# Tuning an antibody Fv against a YrhB domain-containing protein

The target was a YrhB domain-containing protein from Actinomycetes, possibly a single domain of it: MILRDAWHRAQEMLDSTIRVRHPVEIVICAVVEHETAWAFAYNTRPFLENADFLAGLVGNGPVVVPKNGDSPFLASSARPILEQLDQLDQLASEA

The starting Fv, with VH and VL each numbered sequentially: VH: QVQLVQSGAEVKKPGSSVKVSCKASGGDFDIFRYSWVRQAPGQGLEWMGSILLMEGLKNYAQKFQGRVTITADESTSTAYMELSSLRSEDTAVYYCARDVSYYAAHWGQGTLVTVSS VL: DIQMTQSPSSVSASVGDRVTITCRASQGVLNNLNWYQQKPGKAPKLLIYAASRLQSGVPSRFSGSGSGTDFTLTISSLQPEDFATYYCQQTFLLYTFGQGTKVEIK

Backbone model:
Amino acid sequence: MILRDAWHRAQEMLDSTIRVRHPVEIVICAVVEHETAWAFAYNTRPFLENADFLAGLVGNGPVVVPKNGDSPFLASSARPILEQLDQLDQLASEA
Amino acid sequence: QVQLVQSGAEVKKPGSSVKVSCKASGGDFDIFRYSWVRQAPGQGLEWMGSILLMEGLKNYAQKFQGRVTITADESTSTAYMELSSLRSEDTAVYYCARDVSYYAAHWGQGTLVTVSS
Amino acid sequence: DIQMTQSPSSVSASVGDRVTITCRASQGVLNNLNWYQQKPGKAPKLLIYAASRLQSGVPSRFSGSGSGTDFTLTISSLQPEDFATYYCQQTFLLYTFGQGTKVEIK
């Protein structure tokens, strides 16, 4: 899976989840590459452009798009995304 | 291979503007974030701002808000930084960098901008 | 903007010494912290990202640690080619560089 395809899948995930019923525009603000997945950070445009913390999302984890074609998912915000992906790869290799 | 090639050195008078270009190779130009970082002679690195073209997302450091404009042109894979109302303290090397994973692994060669009367 | 303060401003050390550089953020940045090396006349070179992850091609004598507000770059055994200025950078909210630490070979 190439980055542009993963980006589109991340946008579709946002459209069907976080953007549903959210009144403020939500945009992808960063791409994180891991060996087995891409991760996409996002927040509201006012937060990202103007530091408007009242408009910002809280507790939102990134969208993960596995390179193998598995379904995208929302990761936890509780731990750094690269550590989460390392752990998932380790668990998969042990199965 | 990603290469970032910047426009040549410029000499400017106080009060004028400068526009530095940064041409990227390697595809997917509109998905990546491009940052501008400057360094005055003998001084540290200063992040000026960034653009992520696909989302139309622009960010500027507080210090440069109102004087810097960052744009990009997907058709030429080129990012631009324009700094207005130039002063002598704006004399610096201006770098562009491509930011993939919250870090800048690819940097342009730098563009010296000298502001003098 | 989040302020990043590096310490020390400069260090003079011998080849083989362990060198430690610290970086403190004015507010928590999780692990969104990078370290760069810059030699005179050159663009910065990424060493460490995500606080502790080593960039491809960077020697293993470089390591990073920390989270939140306090971060450390360590050079376990200083080499002649490590003479440079080192910068931390937070990427949690906007991007901010530390003021730099110049490492000089004694």
């Amino acid at each position: 899976m190439i980055l542009r395809d993963a980006w589109h899948r991340a946008q579709e995930m946002l459209d069907s989840t976080i953007r549903v019923r959210h009144p403020v525009e939500i945009v992808i603000c960063a791409v994180v590459e891991h060996e087995t997945a891409w991760a996409f950070a996002y927040n509201t445009r006012p937060f990202l452009e103007n530091a408007d913390f009242l408009a910002g999302l809280v507790g939102n984890g990134p969208v993960v798009v596995p390179k193998n074609g598995d379904s995208p998912f929302l990761a936890s915000s509780a731990r750094p995304i690269l550590e989460q992906l390392d752990q998932l790869d380790q668990l998969a290799s042990e199965a | 291979q990603v290469q970032l090639v910047q426009s040549g050195a410029e000499v400017k008078k106080p009060g004028s503007s400068v526009k530095v270009s940064c041409k990227a190779s390697g595809g997917d130009f509109d998905i990546f974030r491009y940052s501008w970082v400057r360094q005055a002679p003998g001084q540290g690195l200063e992040w000026m701002g960034s653009i992520l073209l696909m989302e139309g997302l622009k960010n500027y450091a507080q210090k440069f808000q109102g004087r810097v404009t960052i744009t990009a042109d997907e058709s030429t894979s080129t990012a631009y930084m324009e700094l207005s109302s130039l002063r002598s303290e704006d004399t610096a090397v201006y770098y562009c960098a491509r930011d993939v994973s919250y870090y800048a692994a690819h940097w342009g060669q730098g563009t010296l901008v000298t502001v003098s009367s | 903007d989040i302020q990043m303060t590096q310490s020390p401003s400069s260090v003079s050390a011998s080849v083989g010494d362990r060198v430690t550089i610290t970086c403190r953020a004015s507010q928590g940045v999780l692990n969104n912290l990078n370290w760069y090396q810059q030699k005179p006349g050159k663009a910065p070179k990424l060493l460490i990202y995500a606080a502790s992850r080593l960039q491809s091609g960077v020697p293993s004598r470089f390591s990073g640690s920390g989270s939140g507000t306090d971060f450390t770059l360590t050079i376990s055994s200083l080499q002649p080619e490590d003479f440079a200025t080192y910068y931390c950078q937070q990427t949690f909210l906007l991007y901010t560089f530390g003021q730099g630490t110049k490492v000089e070979i004694k």

Every structure here was predicted, and every change in binding was computed from those modelled interfaces rather than measured.

## Trial 1: VH Ile31Leu, VH Leu52Glu and VL Asn31Ser

VH Ile31Leu in CDR-H1, VH Leu52Glu in CDR-H2 and VL Asn31Ser in CDR-L1 together ranked worse than the starting design, which remained the baseline. VH Leu31 kept the isoleucine's contacts with target Leu3, Arg4 and Trp7, but VH Glu52 lost touch with target Cys29, and VL Ser31 with target Pro80. Putting a charge where leucine had packed may have been costly, though the substitutions were not separated.

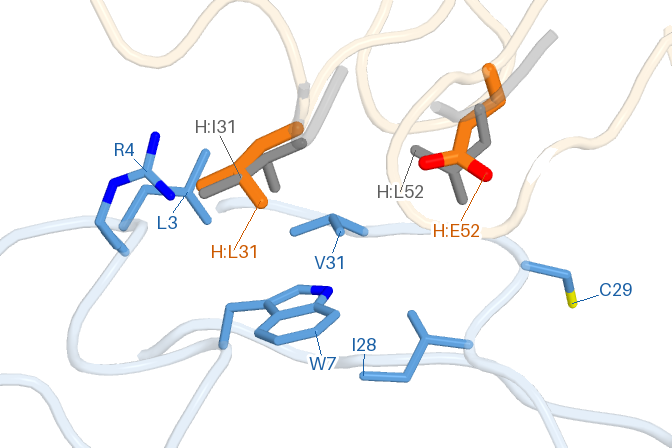
VH Ile31Leu and Leu52Glu, with old side chains in gray, new ones in orange and target residues, including Leu3, Arg4, Trp7 and Cys29, in blue. Here and below, any dashes link polar atoms that lie close in one sampled model; only those that persist from model to model count as bonds in the text.

## Trial 2: VH Arg33Lys, Gly56Arg and Leu57Val

Predicted affinity was lower with VH Arg33Lys in CDR-H1 plus Gly56Arg and Leu57Val in CDR-H2. VH Lys33 preserved a hydrogen bond to the target's Cys29 backbone, but VH Arg56 brought positive charge close to target Arg45. The shorter VH Val57 met target Val27 instead of Cys29, Leu48 and Glu49. Both repulsion and lost packing could have contributed.

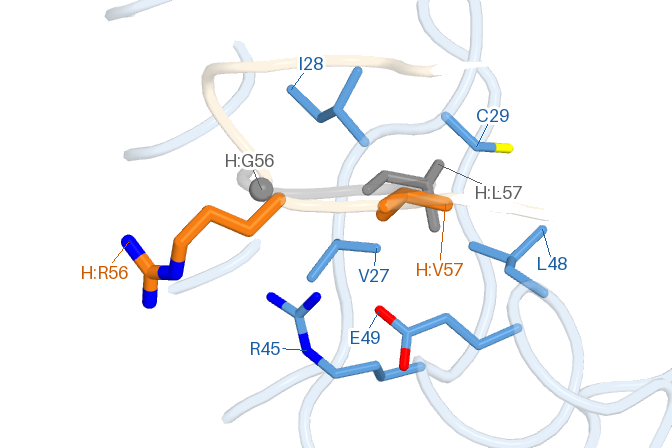
VH Leu57Val and Gly56Arg with target Val27, Cys29, Arg45, Leu48 and Glu49.

## Trial 3: VH Asp30Tyr

On its own, VH Asp30Tyr in CDR-H1 scored below the baseline. Aspartate had formed a salt bridge with target Arg4, which the neutral tyrosine only grazed. Packing against target Trp7 and Leu82 also thinned elsewhere, so the cost may have come from accommodating the bulky ring as much as from losing the charge pair.

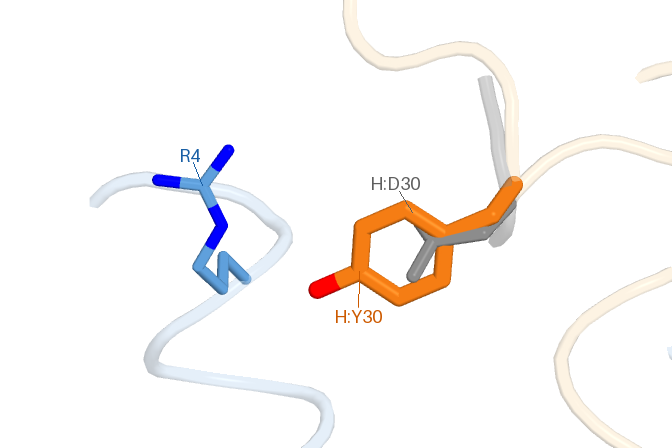
VH Asp30Tyr beside target Arg4.

## Trial 4: VH Glu55Ser

VH Glu55Ser in CDR-H2 ranked about level with the baseline and was not kept. Serine gave up the glutamate's packing against target Trp7, Val27 and Ile28 and its hydrogen bond to Gln11. It still bonded to the target's Ile28 backbone, and its own backbone still bonded to target Arg45. A small polar side chain apparently sufficed, perhaps helped by VH Leu52 newly reaching target Trp7.

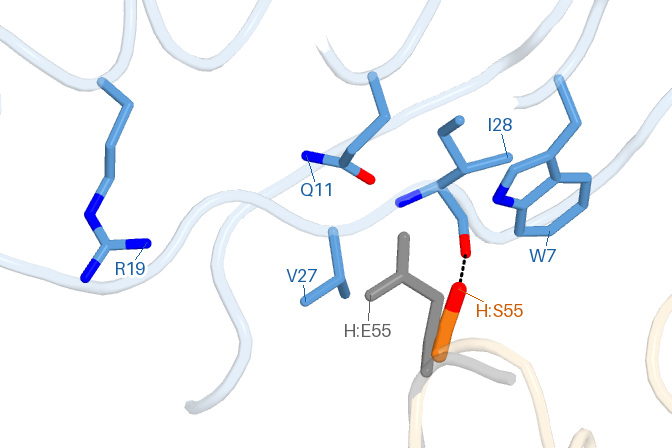
VH Glu55Ser with target Trp7, Gln11, Val27 and Ile28.

## Trial 5: VH Asp28Arg, Arg33Lys and Tyr102His

Combining VH Asp28Arg and Arg33Lys in CDR-H1 with Tyr102His in CDR-H3 gave a design that ranked far worse. It could not be placed reliably on the target, leaving its contacts unknown. In the baseline, VH Asp28 had paired with target Arg4, VH Arg33 had bonded to target Cys29, and VH Tyr102 had rested on target Ala30 and Val32. Charge reversal opposite the target's arginine was one plausible cause.

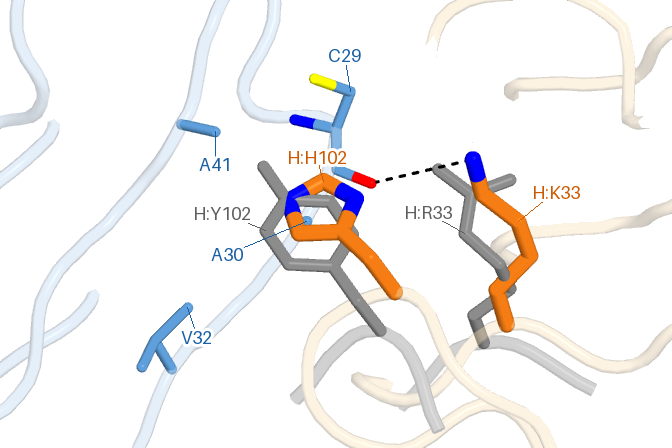
VH Tyr102His and Arg33Lys with target Cys29, Ala30, Val32 and Ala41.

## Trial 6: VH Asp28Gln and Glu55Lys

The pair VH Asp28Gln and Glu55Lys scored far below the baseline, and no dependable binding arrangement emerged. Glutamine removed a negative charge facing target Arg4, while lysine added a positive one near target Arg45. Unlike glutamate or serine, a charged lysine side chain cannot accept hydrogen bonds, which may have suited the site beside target Ile28 poorly.

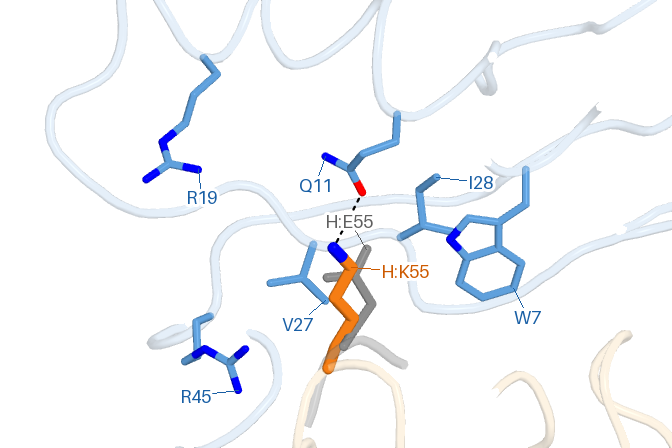
VH Glu55Lys with target Trp7, Gln11, Ile28 and Arg45.

## Trial 7: VH Ile31Leu, VH Val100Tyr and VL Arg53Tyr

With VH Ile31Leu, VH Val100Tyr in CDR-H3 and VL Arg53Tyr in CDR-L2, the design ranked better and became the baseline. VH Leu31 still lay against target Leu3, Arg4 and Trp7. Where VH Val100 had only brushed target Val31, the longer tyrosine reached Glu33 on the same strand, packing against it and hydrogen bonding to its backbone.

VL Tyr53 traded contact with target Leu82 and a salt bridge to Asp86 for packing against Pro80 and Glu83. The added hold on the strand was a reasonable explanation for the gain, but no substitution could be credited alone.

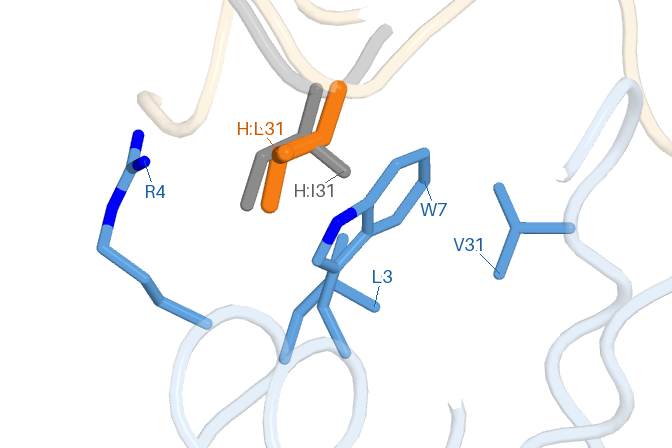
VH Ile31Leu with target Leu3, Arg4, Trp7 and Val31.

## Trial 8: VH Phe32Gly, Arg33His and Glu55His

VH Phe32Gly and Arg33His in CDR-H1, together with Glu55His, were expected to make a much weaker binder. The modelled complex was too uncertain to interpret. Glycine removed a ring that had covered target Leu3 and Val31, and the histidines replaced side chains that had bonded to the target's backbone at Cys29 and Ile28. Any of these changes might have unsettled the fit.

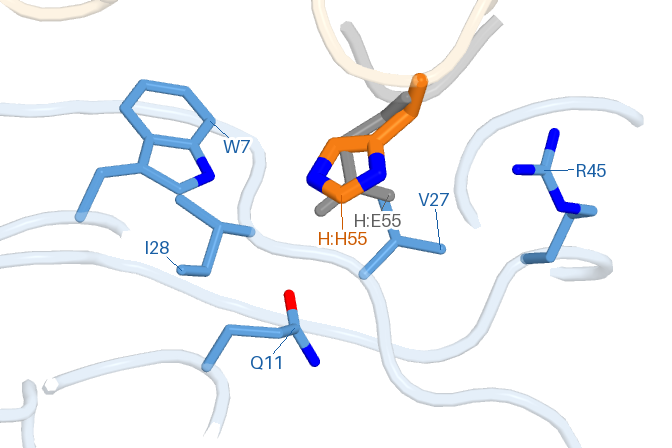
VH Glu55His with target Trp7, Gln11, Val27, Ile28 and Arg45.

## Trial 9: VH Leu31Ser, VH Phe32Pro and VL Phe92Ala

Predicted affinity was far lower after VH Leu31Ser, VH Phe32Pro and the CDR-L3 substitution VL Phe92Ala. Proline still touched target Leu3 and Val31, but VH Ser31 lost the target helix bearing Leu3, Arg4 and Trp7, and VL Ala92 lost target Phe47 and Phe53. The VH Asp28 salt bridge also disappeared. Stripping hydrophobic bulk from separate patches probably loosened the interface.

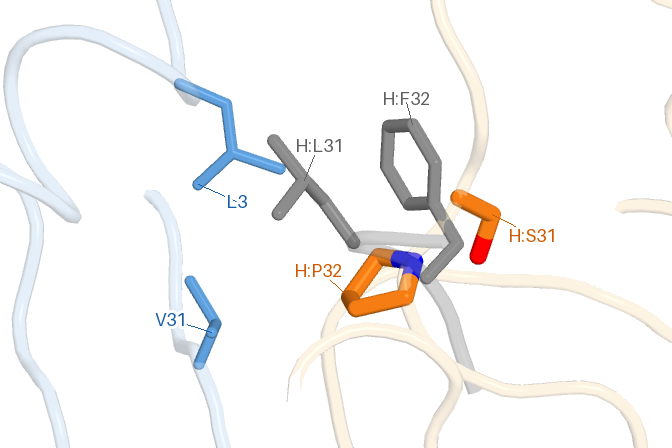
VH Leu31Ser and Phe32Pro with target Leu3 and Val31, the old binder overlaid on the new pose.

## Trial 10: VH Leu31Gly and Asn59Leu

VH Leu31Gly, paired with Asn59Leu in CDR-H2, ranked worse. Glycine kept only a glancing contact with target Leu3, and VH Asp28 again lost its salt bridge. VH Leu59 exchanged a hydrogen bond to the target's Leu48 backbone for packing against Leu48 and Glu49. VH Met54 picked up target Leu3 and Arg4, but that apparently did not compensate.

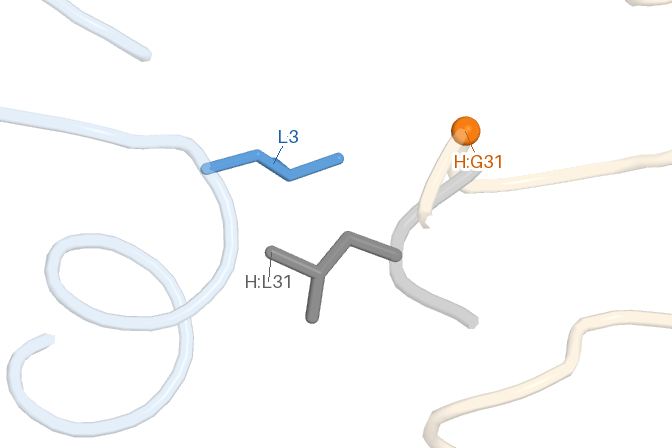
VH Leu31Gly beside target Leu3, the old binder overlaid on the new pose.

## Trial 11: VH Asp30Tyr and Glu55Trp

A design carrying VH Asp30Tyr and Glu55Trp scored far below the baseline and yielded no trustworthy complex. Large aromatics replaced acids that had engaged target Arg4 and the Gln11 and Ile28 site, respectively. The tyrosine had already been unfavorable on the earlier baseline, and tryptophan may have added crowding where little serine had fitted.

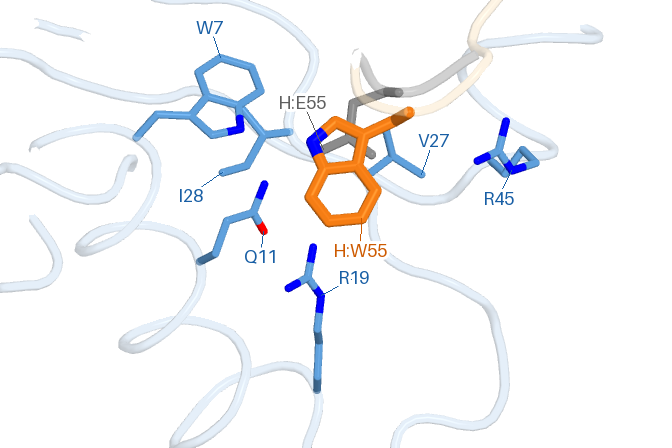
VH Glu55Trp with target Trp7, Gln11, Ile28 and Arg45.

## Trial 12: VH Tyr102Ser and VL Tyr53Lys

VH Tyr102Ser with VL Tyr53Lys was expected to be a weaker binder. In this baseline VH Tyr102 had only skimmed target Ala41, and serine made no lasting contact. VL Lys53 stayed against target Glu83 but let go of Pro80. Lost aromatic surface may have mattered, although such modest contact changes did not clearly explain the result.

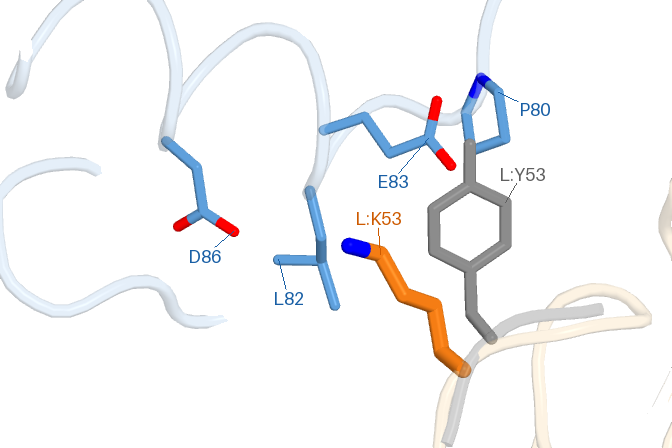
VL Tyr53Lys with target Pro80, Leu82, Glu83 and Asp86.

## Trial 13: VH Asp28Lys and Leu31Trp

Together, VH Asp28Lys and Leu31Trp ranked far worse. VH Lys28 lost both the salt bridge to target Arg4 and the packing against Leu3. VH Trp31 retained the leucine's partners, but neighboring VH Phe32 came away from target Leu3 and Val31. The reversed charge, an oversized ring displacing its neighbor, or both could have been responsible.

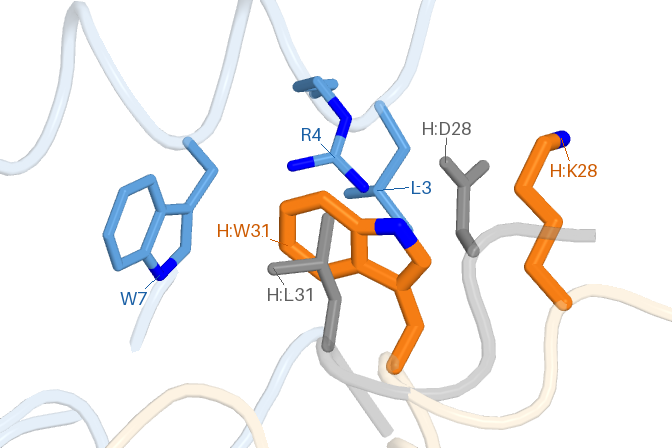
VH Leu31Trp and Asp28Lys with target Leu3, Arg4 and Trp7.

## Trial 14: VH Met54Gln

Predicted affinity was higher with VH Met54Gln in CDR-H2, and the substitution joined the baseline. Glutamine lay against target Trp7 just as methionine had, while VH Tyr100 lost its packing against target Glu33. The contacts therefore did not explain the gain. A polar side chain of similar length might simply have suited this spot if it was partly exposed to water.

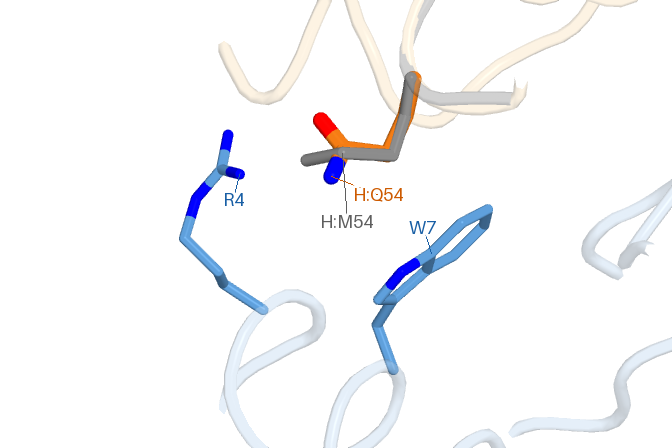
VH Met54Gln with target Arg4 and Trp7.

## Trial 15: VH Glu55Gly

VH Glu55Gly scored below the new baseline. Its backbone hydrogen bond to target Arg45 survived, but the side-chain contacts with target Trp7, Gln11, Val27 and Ile28 vanished, and VL Phe92 and Leu93 left target Phe47. Serine had kept the bond to the target's Ile28 backbone at no clear cost, albeit on an earlier baseline. That contrast suggested the bond mattered, though glycine's flexibility could also have hurt.

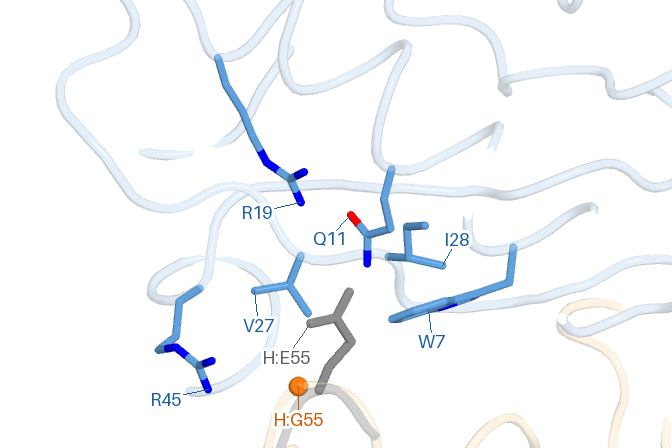
VH Glu55Gly with target Trp7, Gln11, Val27, Ile28 and Arg45.

## Trial 16: VH Arg33Ile, Asp99Gln and Tyr103Asp

VH Arg33Ile plus Asp99Gln and Tyr103Asp in CDR-H3 left predicted affinity about unchanged, so the baseline stood. VH Ile33 lost the hydrogen bond to target Cys29, VH Gln99 lost faint contact with target Cys29 and Ala30, and VH Asp103 scarcely reached target Glu33, where tyrosine had packed. Either these interactions contributed little, or other changes, such as VH Leu52 meeting target Trp7, offset them.

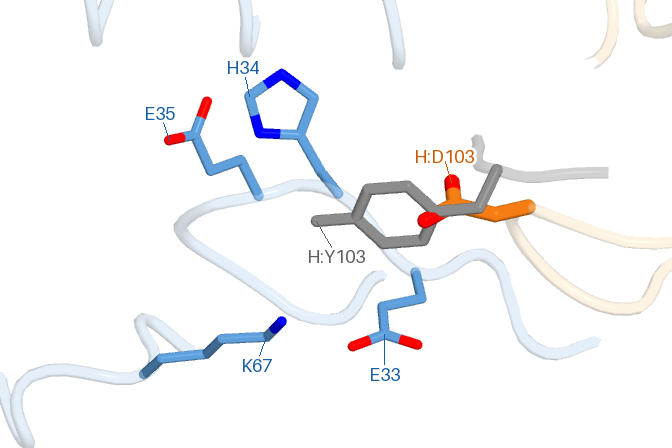
VH Tyr103Asp with target Glu33, His34, Glu35 and Lys67.

## Trial 17: VH Leu52Phe and Tyr103Phe

The combination of VH Leu52Phe and Tyr103Phe was expected to bind far more weakly. VH Phe52 touched target Trp7 and Ile28 as well as Cys29, while VH Phe103, lacking tyrosine's hydroxyl, lost target Glu33. The VH Gly56 backbone bond to target Arg45 broke too. Since contact at VH position 103 had faded in trial 16 without a net penalty, crowding at VH position 52 seemed the likelier cause, though it was not isolated.

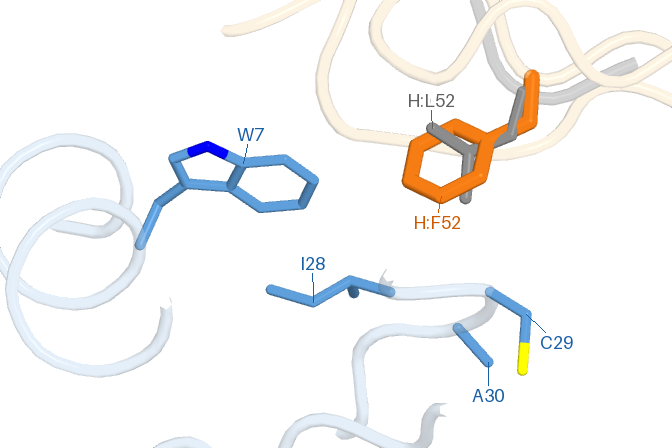
VH Leu52Phe with target Trp7, Ile28, Cys29 and Ala30.

## Trial 18: VH Asp30Lys and Ala104Arg

VH Asp30Lys, with Ala104Arg in CDR-H3, scored above the baseline, and both were kept. The direct contacts offered no explanation: lysine replaced a salt bridge to target Arg4 with a nearby like charge, and VH position 104 had no consistent target contact before or after.

Elsewhere, VH Leu52 gained packing and VH Glu55 a hydrogen bond with target Trp7, while VH Tyr100 took over target Leu3 from VH Asp28 and Phe32. The benefit may thus have come indirectly, from the loops settling differently.

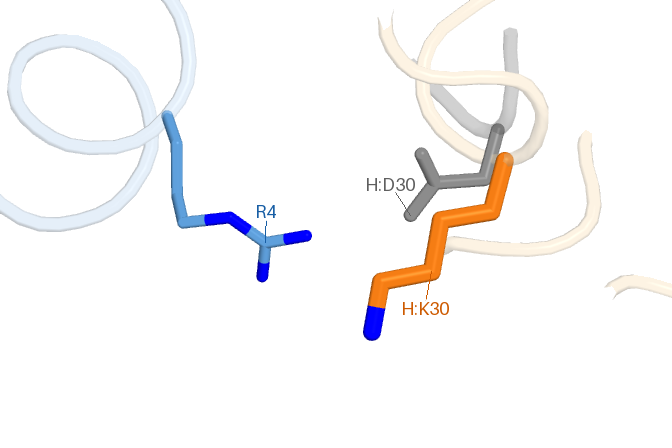
VH Asp30Lys beside target Arg4.

## The resulting design

The best design came from trial 18 and ranked far better than the start, with a confidently predicted interface. It carried VH Asp30Lys, Ile31Leu, Met54Gln, Val100Tyr and Ala104Arg, plus VL Arg53Tyr.

Its sequence was: VH: QVQLVQSGAEVKKPGSSVKVSCKASGGDFKLFRYSWVRQAPGQGLEWMGSILLQEGLKNYAQKFQGRVTITADESTSTAYMELSSLRSEDTAVYYCARDYSYYRAHWGQGTLVTVSS VL: DIQMTQSPSSVSASVGDRVTITCRASQGVLNNLNWYQQKPGKAPKLLIYAASYLQSGVPSRFSGSGSGTDFTLTISSLQPEDFATYYCQQTFLLYTFGQGTKVEIK

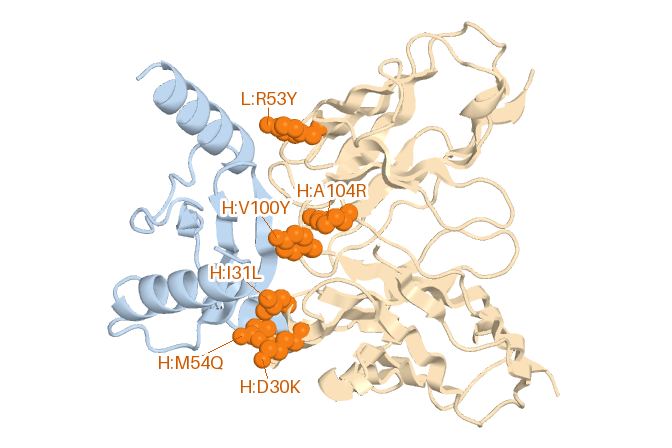
The whole final complex, with the target in pale blue, the binder in pale orange and side chains that differ from the start as orange spheres.

## What this target wants from a binder

At the target helix bearing Leu3, Arg4 and Trp7, the predictions favored aspartate at VH position 28 and a medium-sized hydrophobic residue at VH 31. Every design that removed that acid, or made VH 31 tiny or very large, ranked worse, though always alongside other substitutions. VH 30 did not need its salt bridge: tyrosine was unfavorable, but lysine was part of an improvement when paired with VH Arg104.

Around target Trp7, Ile28 and Cys29, the predictions favored leucines at VH 52 and 57, glutamine at VH 54, and a side chain at VH 55 able to bond to the target's backbone, such as glutamate or serine. The best design also held the target strand from Val31 to Glu33 with VH Tyr100 through Tyr103. It set VL Tyr53 against target Leu82, and covered the hydrophobic patch around target Phe47 and Phe53 with VL Phe92 and Leu93.

The predictions argued against glycine at VH 55 and, on the less certain evidence of combined substitutions, against positive charge at VH 28, 55 or 56, an acid at VH 52, and aromatic rings at VH 52 or 55. Overall, they favored aromatic reach in CDR-H3 and moderately sized side chains in CDR-H2.